# Design review: a minibinder against diamine N-acetyltransferase

This site on a gammaproteobacterial diamine N-acetyltransferase posed a problem of mixed chemistry. Alanines, isoleucine and aromatic rings lay beside histidine, serine and acidic residues, so a binder had to cover nonpolar surface while finding partners for polar groups that would otherwise face water.

Target sequence: MSIELRPITHGNFYSICQLEVSPEQINQVDSNAISLAEANFMPFAWFRAIYANNQPVGFILVDADTATGKFSLWRLMLDQSQQGKGYGRLAISALTNALQGEFGISELFTSVVTGENSPIAFYQSCGFELTGALVAGREIELCLAVEFVK

Starting binder, 65 residues: MREELRELEALLAEIRDYFAENYDNYSDNQRIAVMALLYDAERRGPGNVERLRRIVSLLERILSQ

The two are predicted to dock like this:
Amino acid sequence: MSIELRPITHGNFYSICQLEVSPEQINQVDSNAISLAEANFMPFAWFRAIYANNQPVGFILVDADTATGKFSLWRLMLDQSQQGKGYGRLAISALTNALQGEFGISELFTSVVTGENSPIAFYQSCGFELTGALVAGREIELCLAVEFVK
Amino acid sequence: MREELRELEALLAEIRDYFAENYDNYSDNQRIAVMALLYDAERRGPGNVERLRRIVSLLERILSQ
Repeated sequence: MSIELRPITHGNFYSICQLEVSPEQINQVDSNAISLAEANFMPFAWFRAIYANNQPVGFILVDADTATGKFSLWRLMLDQSQQGKGYGRLAISALTNALQGEFGISELFTSVVTGENSPIAFYQSCGFELTGALVAGREIELCLAVEFVK
Repeated sequence: MREELRELEALLAEIRDYFAENYDNYSDNQRIAVMALLYDAERRGPGNVERLRRIVSLLERILSQ
């Protein structure tokens, strides 16, 4: 089992755009096409395709804000057919390794809405902890301490 | 609703023509984003006017950079 984070290129972007969350979530989660377009307007966008066993399974978008030093996970999605296989947790591990190696980060933030089917438990299982802050007045902020590997 | 959908589809047709005529003026990241948005507009169809409106807005922003 291997999880890789790969750049999005002319060669793979159609495959990434074909990935979809469940029908129940489709109007609640931006499509990968919209996320790719919005990344063009972010000064610090860092985004990758998630591959499992050499197959595209998901997408990650990070606000890698080197001006402030605060890195925030903005999007993590897996295709509906690829959920429930532990790929989300492995993708978070691959992400923190990549960001630590490239930028030397010690923390990674994210924020979520609460309620039924909230991803809070998933992020907590990856080691994220609540910070006690709200983002945009309604999302609960979490933070993952990223181990520095010498 | 029907009238707005027709207007959005007309804008998408104009956007496709403009992008094709000006393709060489854009970066690879801009080209990928535009092609991804055009794909998303066709695949998801006219059934979600709010999403289609957002797609057209993003296309116009990218192409005007």

All structures and effects described here were computed by structure prediction, and none was measured. The binder began with its second and third helices against the target. Each trial mutated the best design so far, called the parent.

## The nonpolar faces of helices 2 and 3

Trial 1 made A36I in helix 2, where binder Ala36 rested against target Ala33. The variant was predicted to be a much weaker binder than the parent. No reliable bound arrangement emerged, suggesting that a branched side chain could not fit where a methyl group had been.

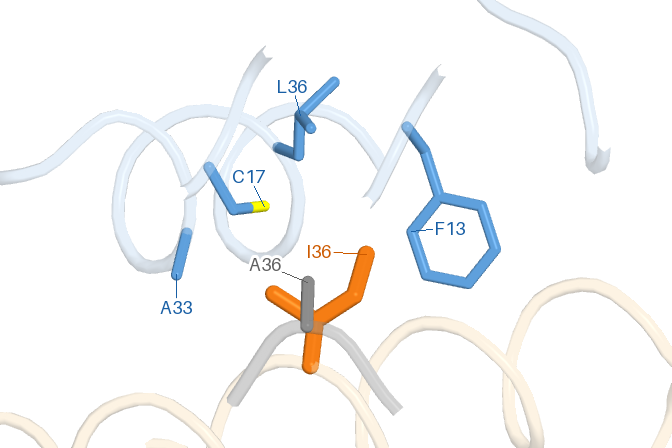
A36I beside target Phe13, Cys17, Ala33 and Leu36, with the old side chain gray, the new one orange and target residues blue. These views use one predicted model apiece and draw its polar contacts as dashes; the text follows the consensus of the predictions, so the two can differ.

Trial 2 introduced L58V in helix 3, where binder Leu58 lay against target Ile34, Ala37 and Glu38. The mutation loosened predicted binding. Valine only grazed target Ile34, Ala37 and Phe41, and binder Arg43 lost its salt bridge to target Glu20, although binder Leu37 and Arg44 gained contacts. The shorter side chain probably left this patch underfilled.

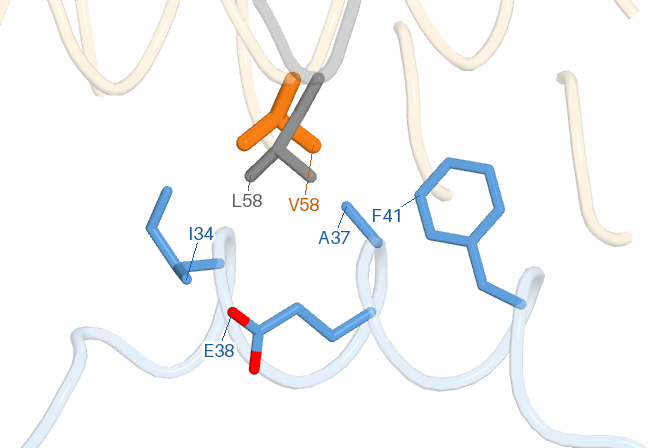
L58V with target Ile34, Ala37, Glu38 and Phe41.

## The edge at target His10

Trial 3 made R31Q at a binder arginine that only brushed target His10. R31Q strengthened modelled binding and was carried forward. Gln31 formed a hydrogen bond to the histidine, as did binder Tyr23. A shorter, neutral amide, able to donate or accept hydrogen bonds, may have suited the imidazole ring better than arginine did.

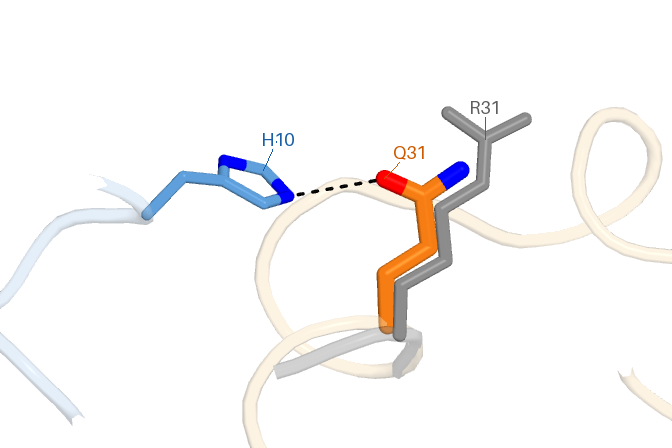
R31Q beside target His10.

## The middle of helix 2

Trial 4 applied A36I to the new parent, whose Ala36 still touched target Ala33. The change badly hurt predicted binding. Again the binder could not be placed with confidence, so the added hydrogen bonds at the edge apparently could not offset crowding in the middle.

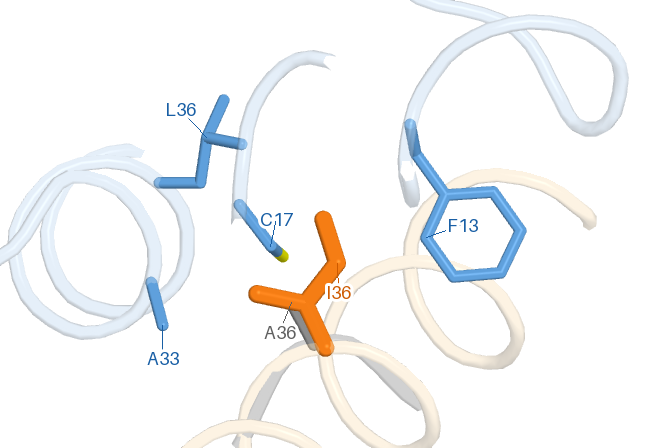
A36I among target Phe13, Cys17, Ala33 and Leu36.

Trial 5 combined A33Y/A36V/L37V. Binder Ala33 had touched target Ala37, binder Ala36 had met target Ala33, and binder Leu37 had covered target Ile34 and Ala37. The computed effect on binding was strongly negative, and no dependable complex formed. Enlarging the alanines while shortening the leucine may have spoiled a close fit, but no single mutation could be blamed.

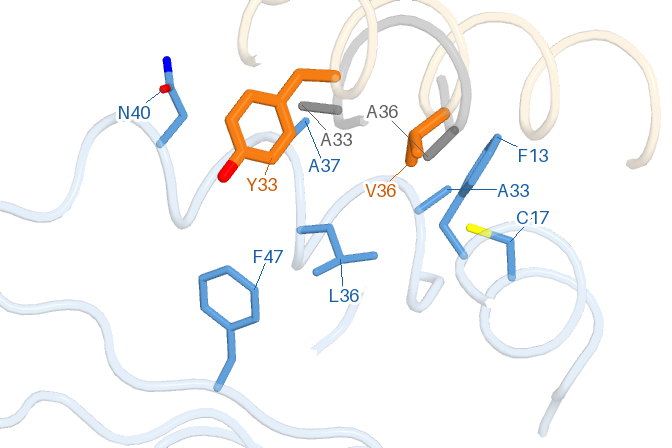
A33Y/A36V near target Phe13, Ala33, Leu36, Ala37 and Asn40.

Trial 6 made D40G, removing a binder side chain that hydrogen-bonded to target Ser31 and leaned on target Ala33. This variant was expected to bind far more weakly than the parent. Glycine kept no lasting contact, and packing by binder Ala33 and Arg43 was lost, although binder Met35 reached target His10. The missing hydrogen bond and glycine's low helix propensity could both have contributed.

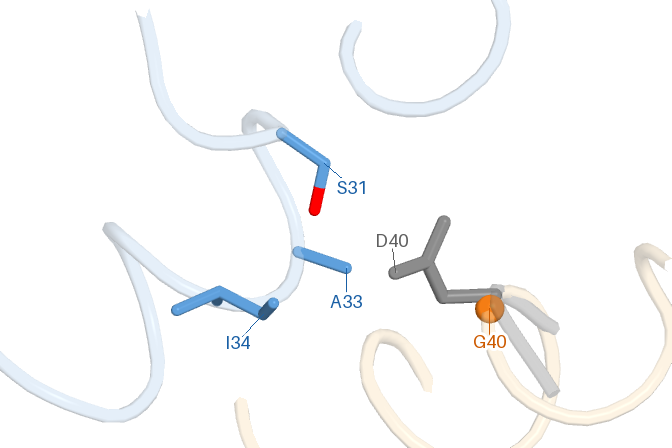
D40G with target Ser31, Ala33 and Ile34.

## Target Phe41 and the surface facing helix 2

Trial 7 introduced R61A where binder Arg61 lay against target Phe41. The mutation roughly preserved predicted binding and was not kept. Alanine still touched the ring, while binder Arg54 lost its packing against target Ile34. The arginine's length and charge therefore seemed dispensable at position 61.

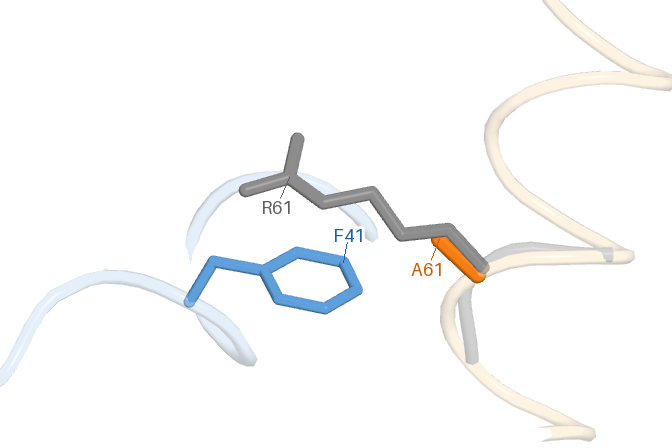
R61A beside target Phe41.

Trial 8 combined I32T/A33L/R61W. Binder Ile32 had nestled among target Ile8, Thr9, His10 and Phe13, while binder Ala33 and Arg61 met target Ala37 and Phe41, respectively. The set greatly weakened modelled binding and left the binder's placement uncertain. Threonine may have given up useful nonpolar surface, or the larger replacements may have crowded the target.

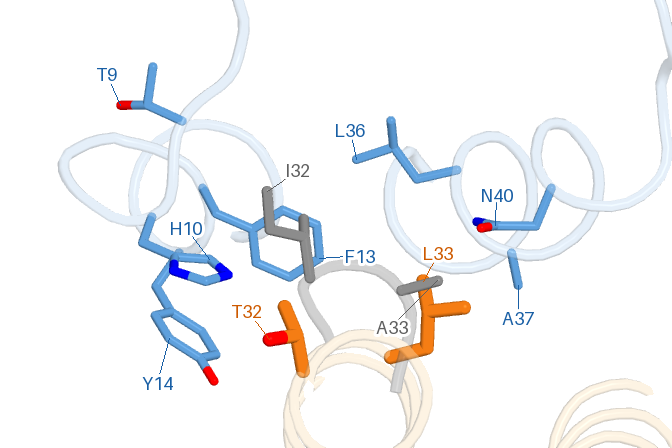
I32T/A33L near target Thr9, His10, Phe13, Leu36 and Ala37.

Trial 9 made N29H/L37W/R61I. Binder Asn29 had a backbone hydrogen bond with target Asn40, binder Leu37 covered target Ile34 and Ala37, and binder Arg61 touched target Phe41. The changes severely hurt predicted binding. With no trustworthy complex to inspect, excess bulk from tryptophan was only one possible cause.

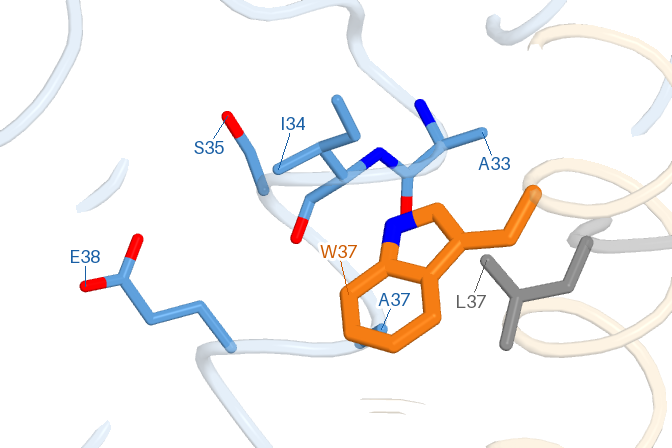
L37W near target Ala33, Ile34, Ala37 and Glu38.

## Toward the loops at target Ser31 and Glu20

Trial 10 combined A33Q/L37F/D40Y. Binder Ala33 and Leu37 had shared target Ala37, the leucine also reaching target Ile34, while binder Asp40 engaged target Ser31 and Ala33. The modelled effect on binding was sharply negative. No convincing docked structure resulted, perhaps because enlarging all three side chains held the helix away from the target.

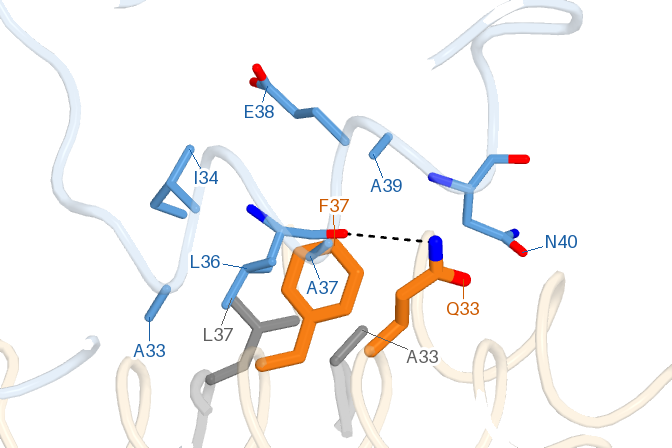
A33Q/L37F near target Ile34, Leu36, Ala37 and Asn40.

Trial 11 combined D40E/R43L/R51L. Binder Asp40 had engaged target Ser31 and Ala33, binder Arg43 formed a salt bridge with target Glu20, and binder Arg51 had no persistent target contact. The variant was predicted to be the stronger binder and became the parent.

Binder Glu40 kept the aspartate's contacts, Leu43 skimmed target Cys17 and Gln18, and binder Leu51 stayed unengaged. Hydrogen bonds appeared from binder Tyr39 to target Gln18 and from binder Arg44 to the backbone of target Cys17. Binder Met35 reached target His10, while binder Ala33 eased off target Ala37. The longer acid or the removal of Arg43 may have let the helix settle differently, but the gain belonged to the set.

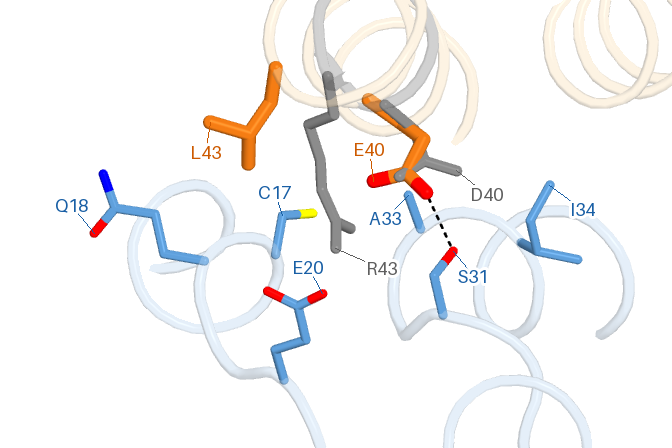
D40E/R43L with target Cys17, Gln18, Glu20, Ser31 and Ala33.

## The start of helix 2 and its helix 3 neighbors

Trial 12 made I32V/A33E/R54E. Binder Ile32 had contacted target Ile8, Thr9, His10 and Phe13, and binder Ala33 lightly touched target Leu36, Ala37 and Asn40. Binder Arg54 formed salt bridges with target Asp30 and Glu38 and lay against target Ile34. The mutations greatly weakened predicted binding.

Valine no longer reached target Ile8, and binder Glu33 pressed against target Leu36 and Asn40, the latter losing its hydrogen bond with binder Asn29. Binder Glu54 kept the isoleucine contact but lost the salt bridges and put negative charge beside target Glu38. Repulsion was a plausible contributor, though it was not tested separately.

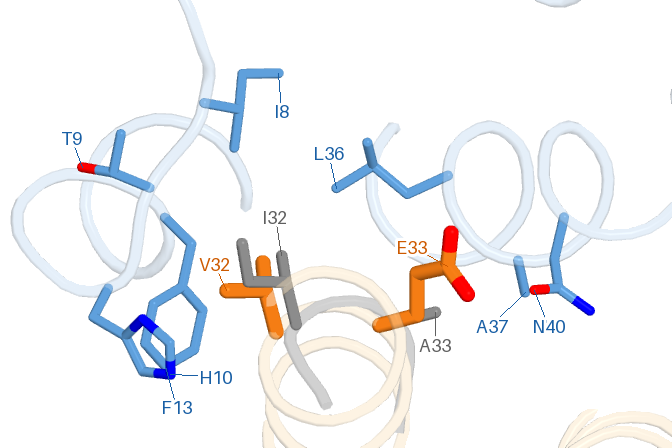
I32V/A33E near target Ile8, His10, Phe13, Leu36 and Asn40.

Trial 13 combined Q31S/A33L/R61W. Binder Gln31 had hydrogen-bonded to target His10, binder Ala33 grazed target Leu36, Ala37 and Asn40, and binder Arg61 met target Phe41. The changes did great harm to computed binding, and no reliable placement was found. Serine may have been too short for the histidine, although A33L/R61W, shared with trial 8, was also suspect.

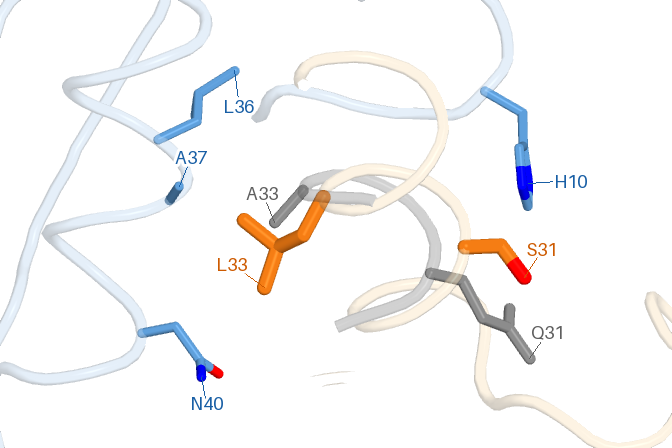
Q31S/A33L with target His10, Leu36, Ala37 and Asn40.

## The periphery

Trial 14 introduced N25R in helix 1, where binder Asn25 had no regular contact with the target. The predicted effect on binding was about neutral, and the parent was retained. Arginine found no steady partner either, presumably because it lay too far away.

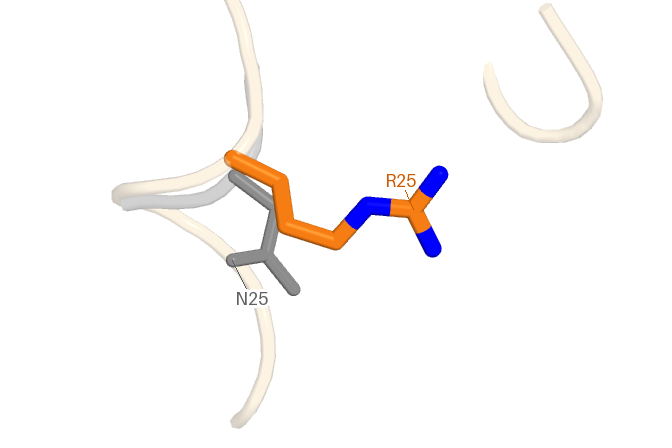
N25R, with no target residue near enough to draw.

Trial 15 made Q65F at the binder's C-terminus, where glutamine made no sustained target contact. The variant was modelled as neither clearly stronger nor weaker and was set aside. Phenylalanine also stayed off the target, which probably explained the result. Elsewhere, binder Ala33 regained target Ala37, and binder Arg44 lost a hydrogen bond to the backbone of target Gln18.

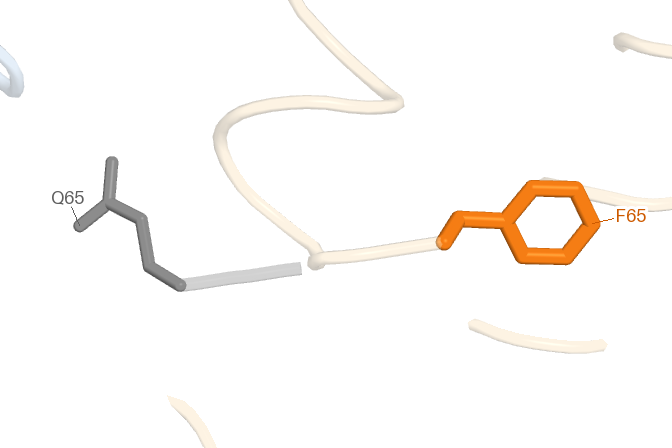
Q65F, with the old binder laid onto the new pose and no target residue near enough to draw.

## From target Tyr14 across to Phe41

Trial 16 introduced Y39A. Binder Tyr39 had lain across target Tyr14, Cys17 and Gln18, hydrogen-bonding to the glutamine. The mutation largely preserved predicted binding but was not carried forward. Alanine still touched target Tyr14, and binder Leu43 settled against target Cys17 and Gln18, possibly compensating for the missing ring.

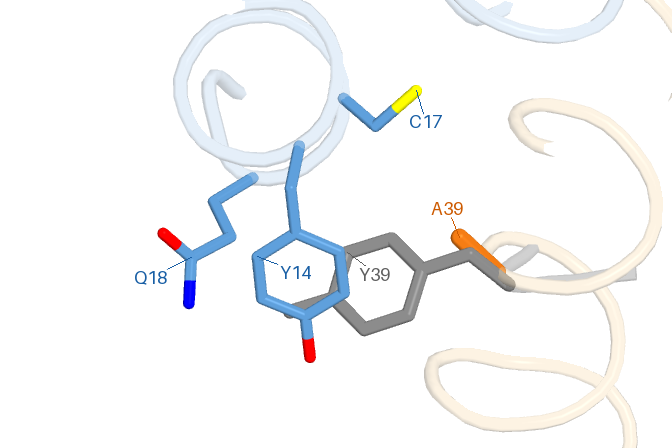
Y39A with target Tyr14, Cys17 and Gln18.

Trial 17 combined D28K/A36V/I62Q. Binder Asp28 had touched target His10, binder Ala36 met target Ala33, and binder Ile62 covered target Ala37 and Phe41. The set weakened modelled binding drastically, leaving no credible bound arrangement. Crowding by valine would agree with the A36I trials, but the charge reversal and the polar glutamine could also have mattered.

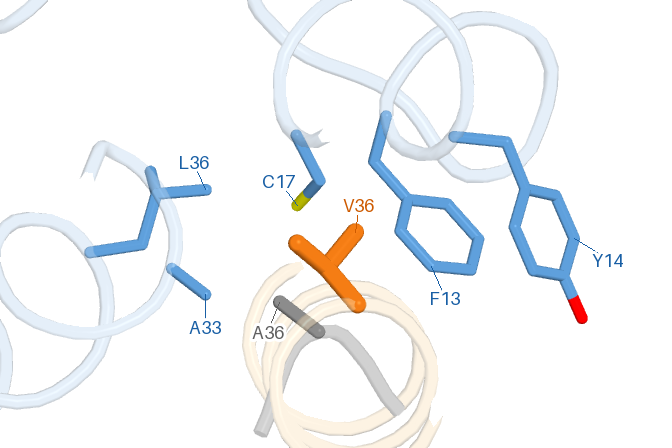
A36V, with the variant laid onto the earlier design's pose, near target Phe13, Cys17, Ala33 and Leu36.

Trial 18 made Q30F/R61P/I62A. Binder Gln30 had brushed target Asn40, while binder Arg61 and Ile62 shared target Phe41, the isoleucine also reaching target Ala37. The changes badly hurt predicted binding. Phenylalanine only grazed the asparagine, proline held no lasting contact, and alanine kept only target Phe41. Binder Leu58 lost target Ala37, although binder Arg44 gained packing against target Glu20. Proline may have distorted helix 3 while alanine thinned its nonpolar face.

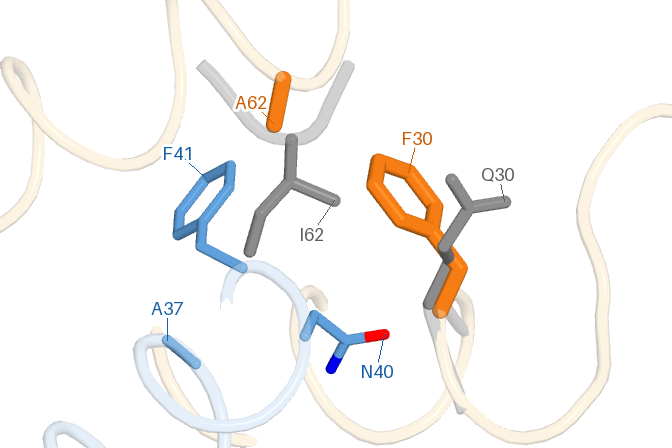
Q30F/I62A with target Ala37, Asn40 and Phe41.

## The whole interface

The best design came from trial 11 and carried R31Q/D40E/R43L/R51L. It was predicted to bind far better than the starting design, with a confidently modelled interface.

Final binder: MREELRELEALLAEIRDYFAENYDNYSDNQQIAVMALLYEAELRGPGNVELLRRIVSLLERILSQ

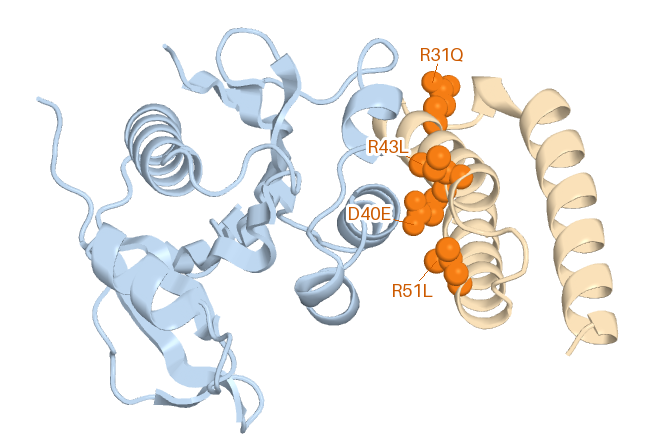
The final complex, with the target pale blue, the binder pale orange and side chains that differ from the start as orange spheres.

The predictions favored a close fit along helix 2, with a small alanine at binder position 36, and leucine over valine at position 58 in helix 3. They also favored glutamine at binder position 31 for target His10 and an acid at binder position 40 for target Ser31. Single mutations supported the importance of each of these positions.

Evidence from combined mutations was less direct. It favored keeping binder Ala33 small, binder Ile32, Leu37 and Ile62 aliphatic and at their existing size, and binder Arg54 positive opposite target Asp30 and Glu38. Binder positions 39 and 61 each tolerated alanine, and the mutations at 25 and 65 mattered little.

The predictions most clearly disfavored branched bulk at binder position 36 and glycine at 40. More tentatively, they argued against larger residues at 33, aromatic rings at 37, negative charge at 54 and proline within helix 3.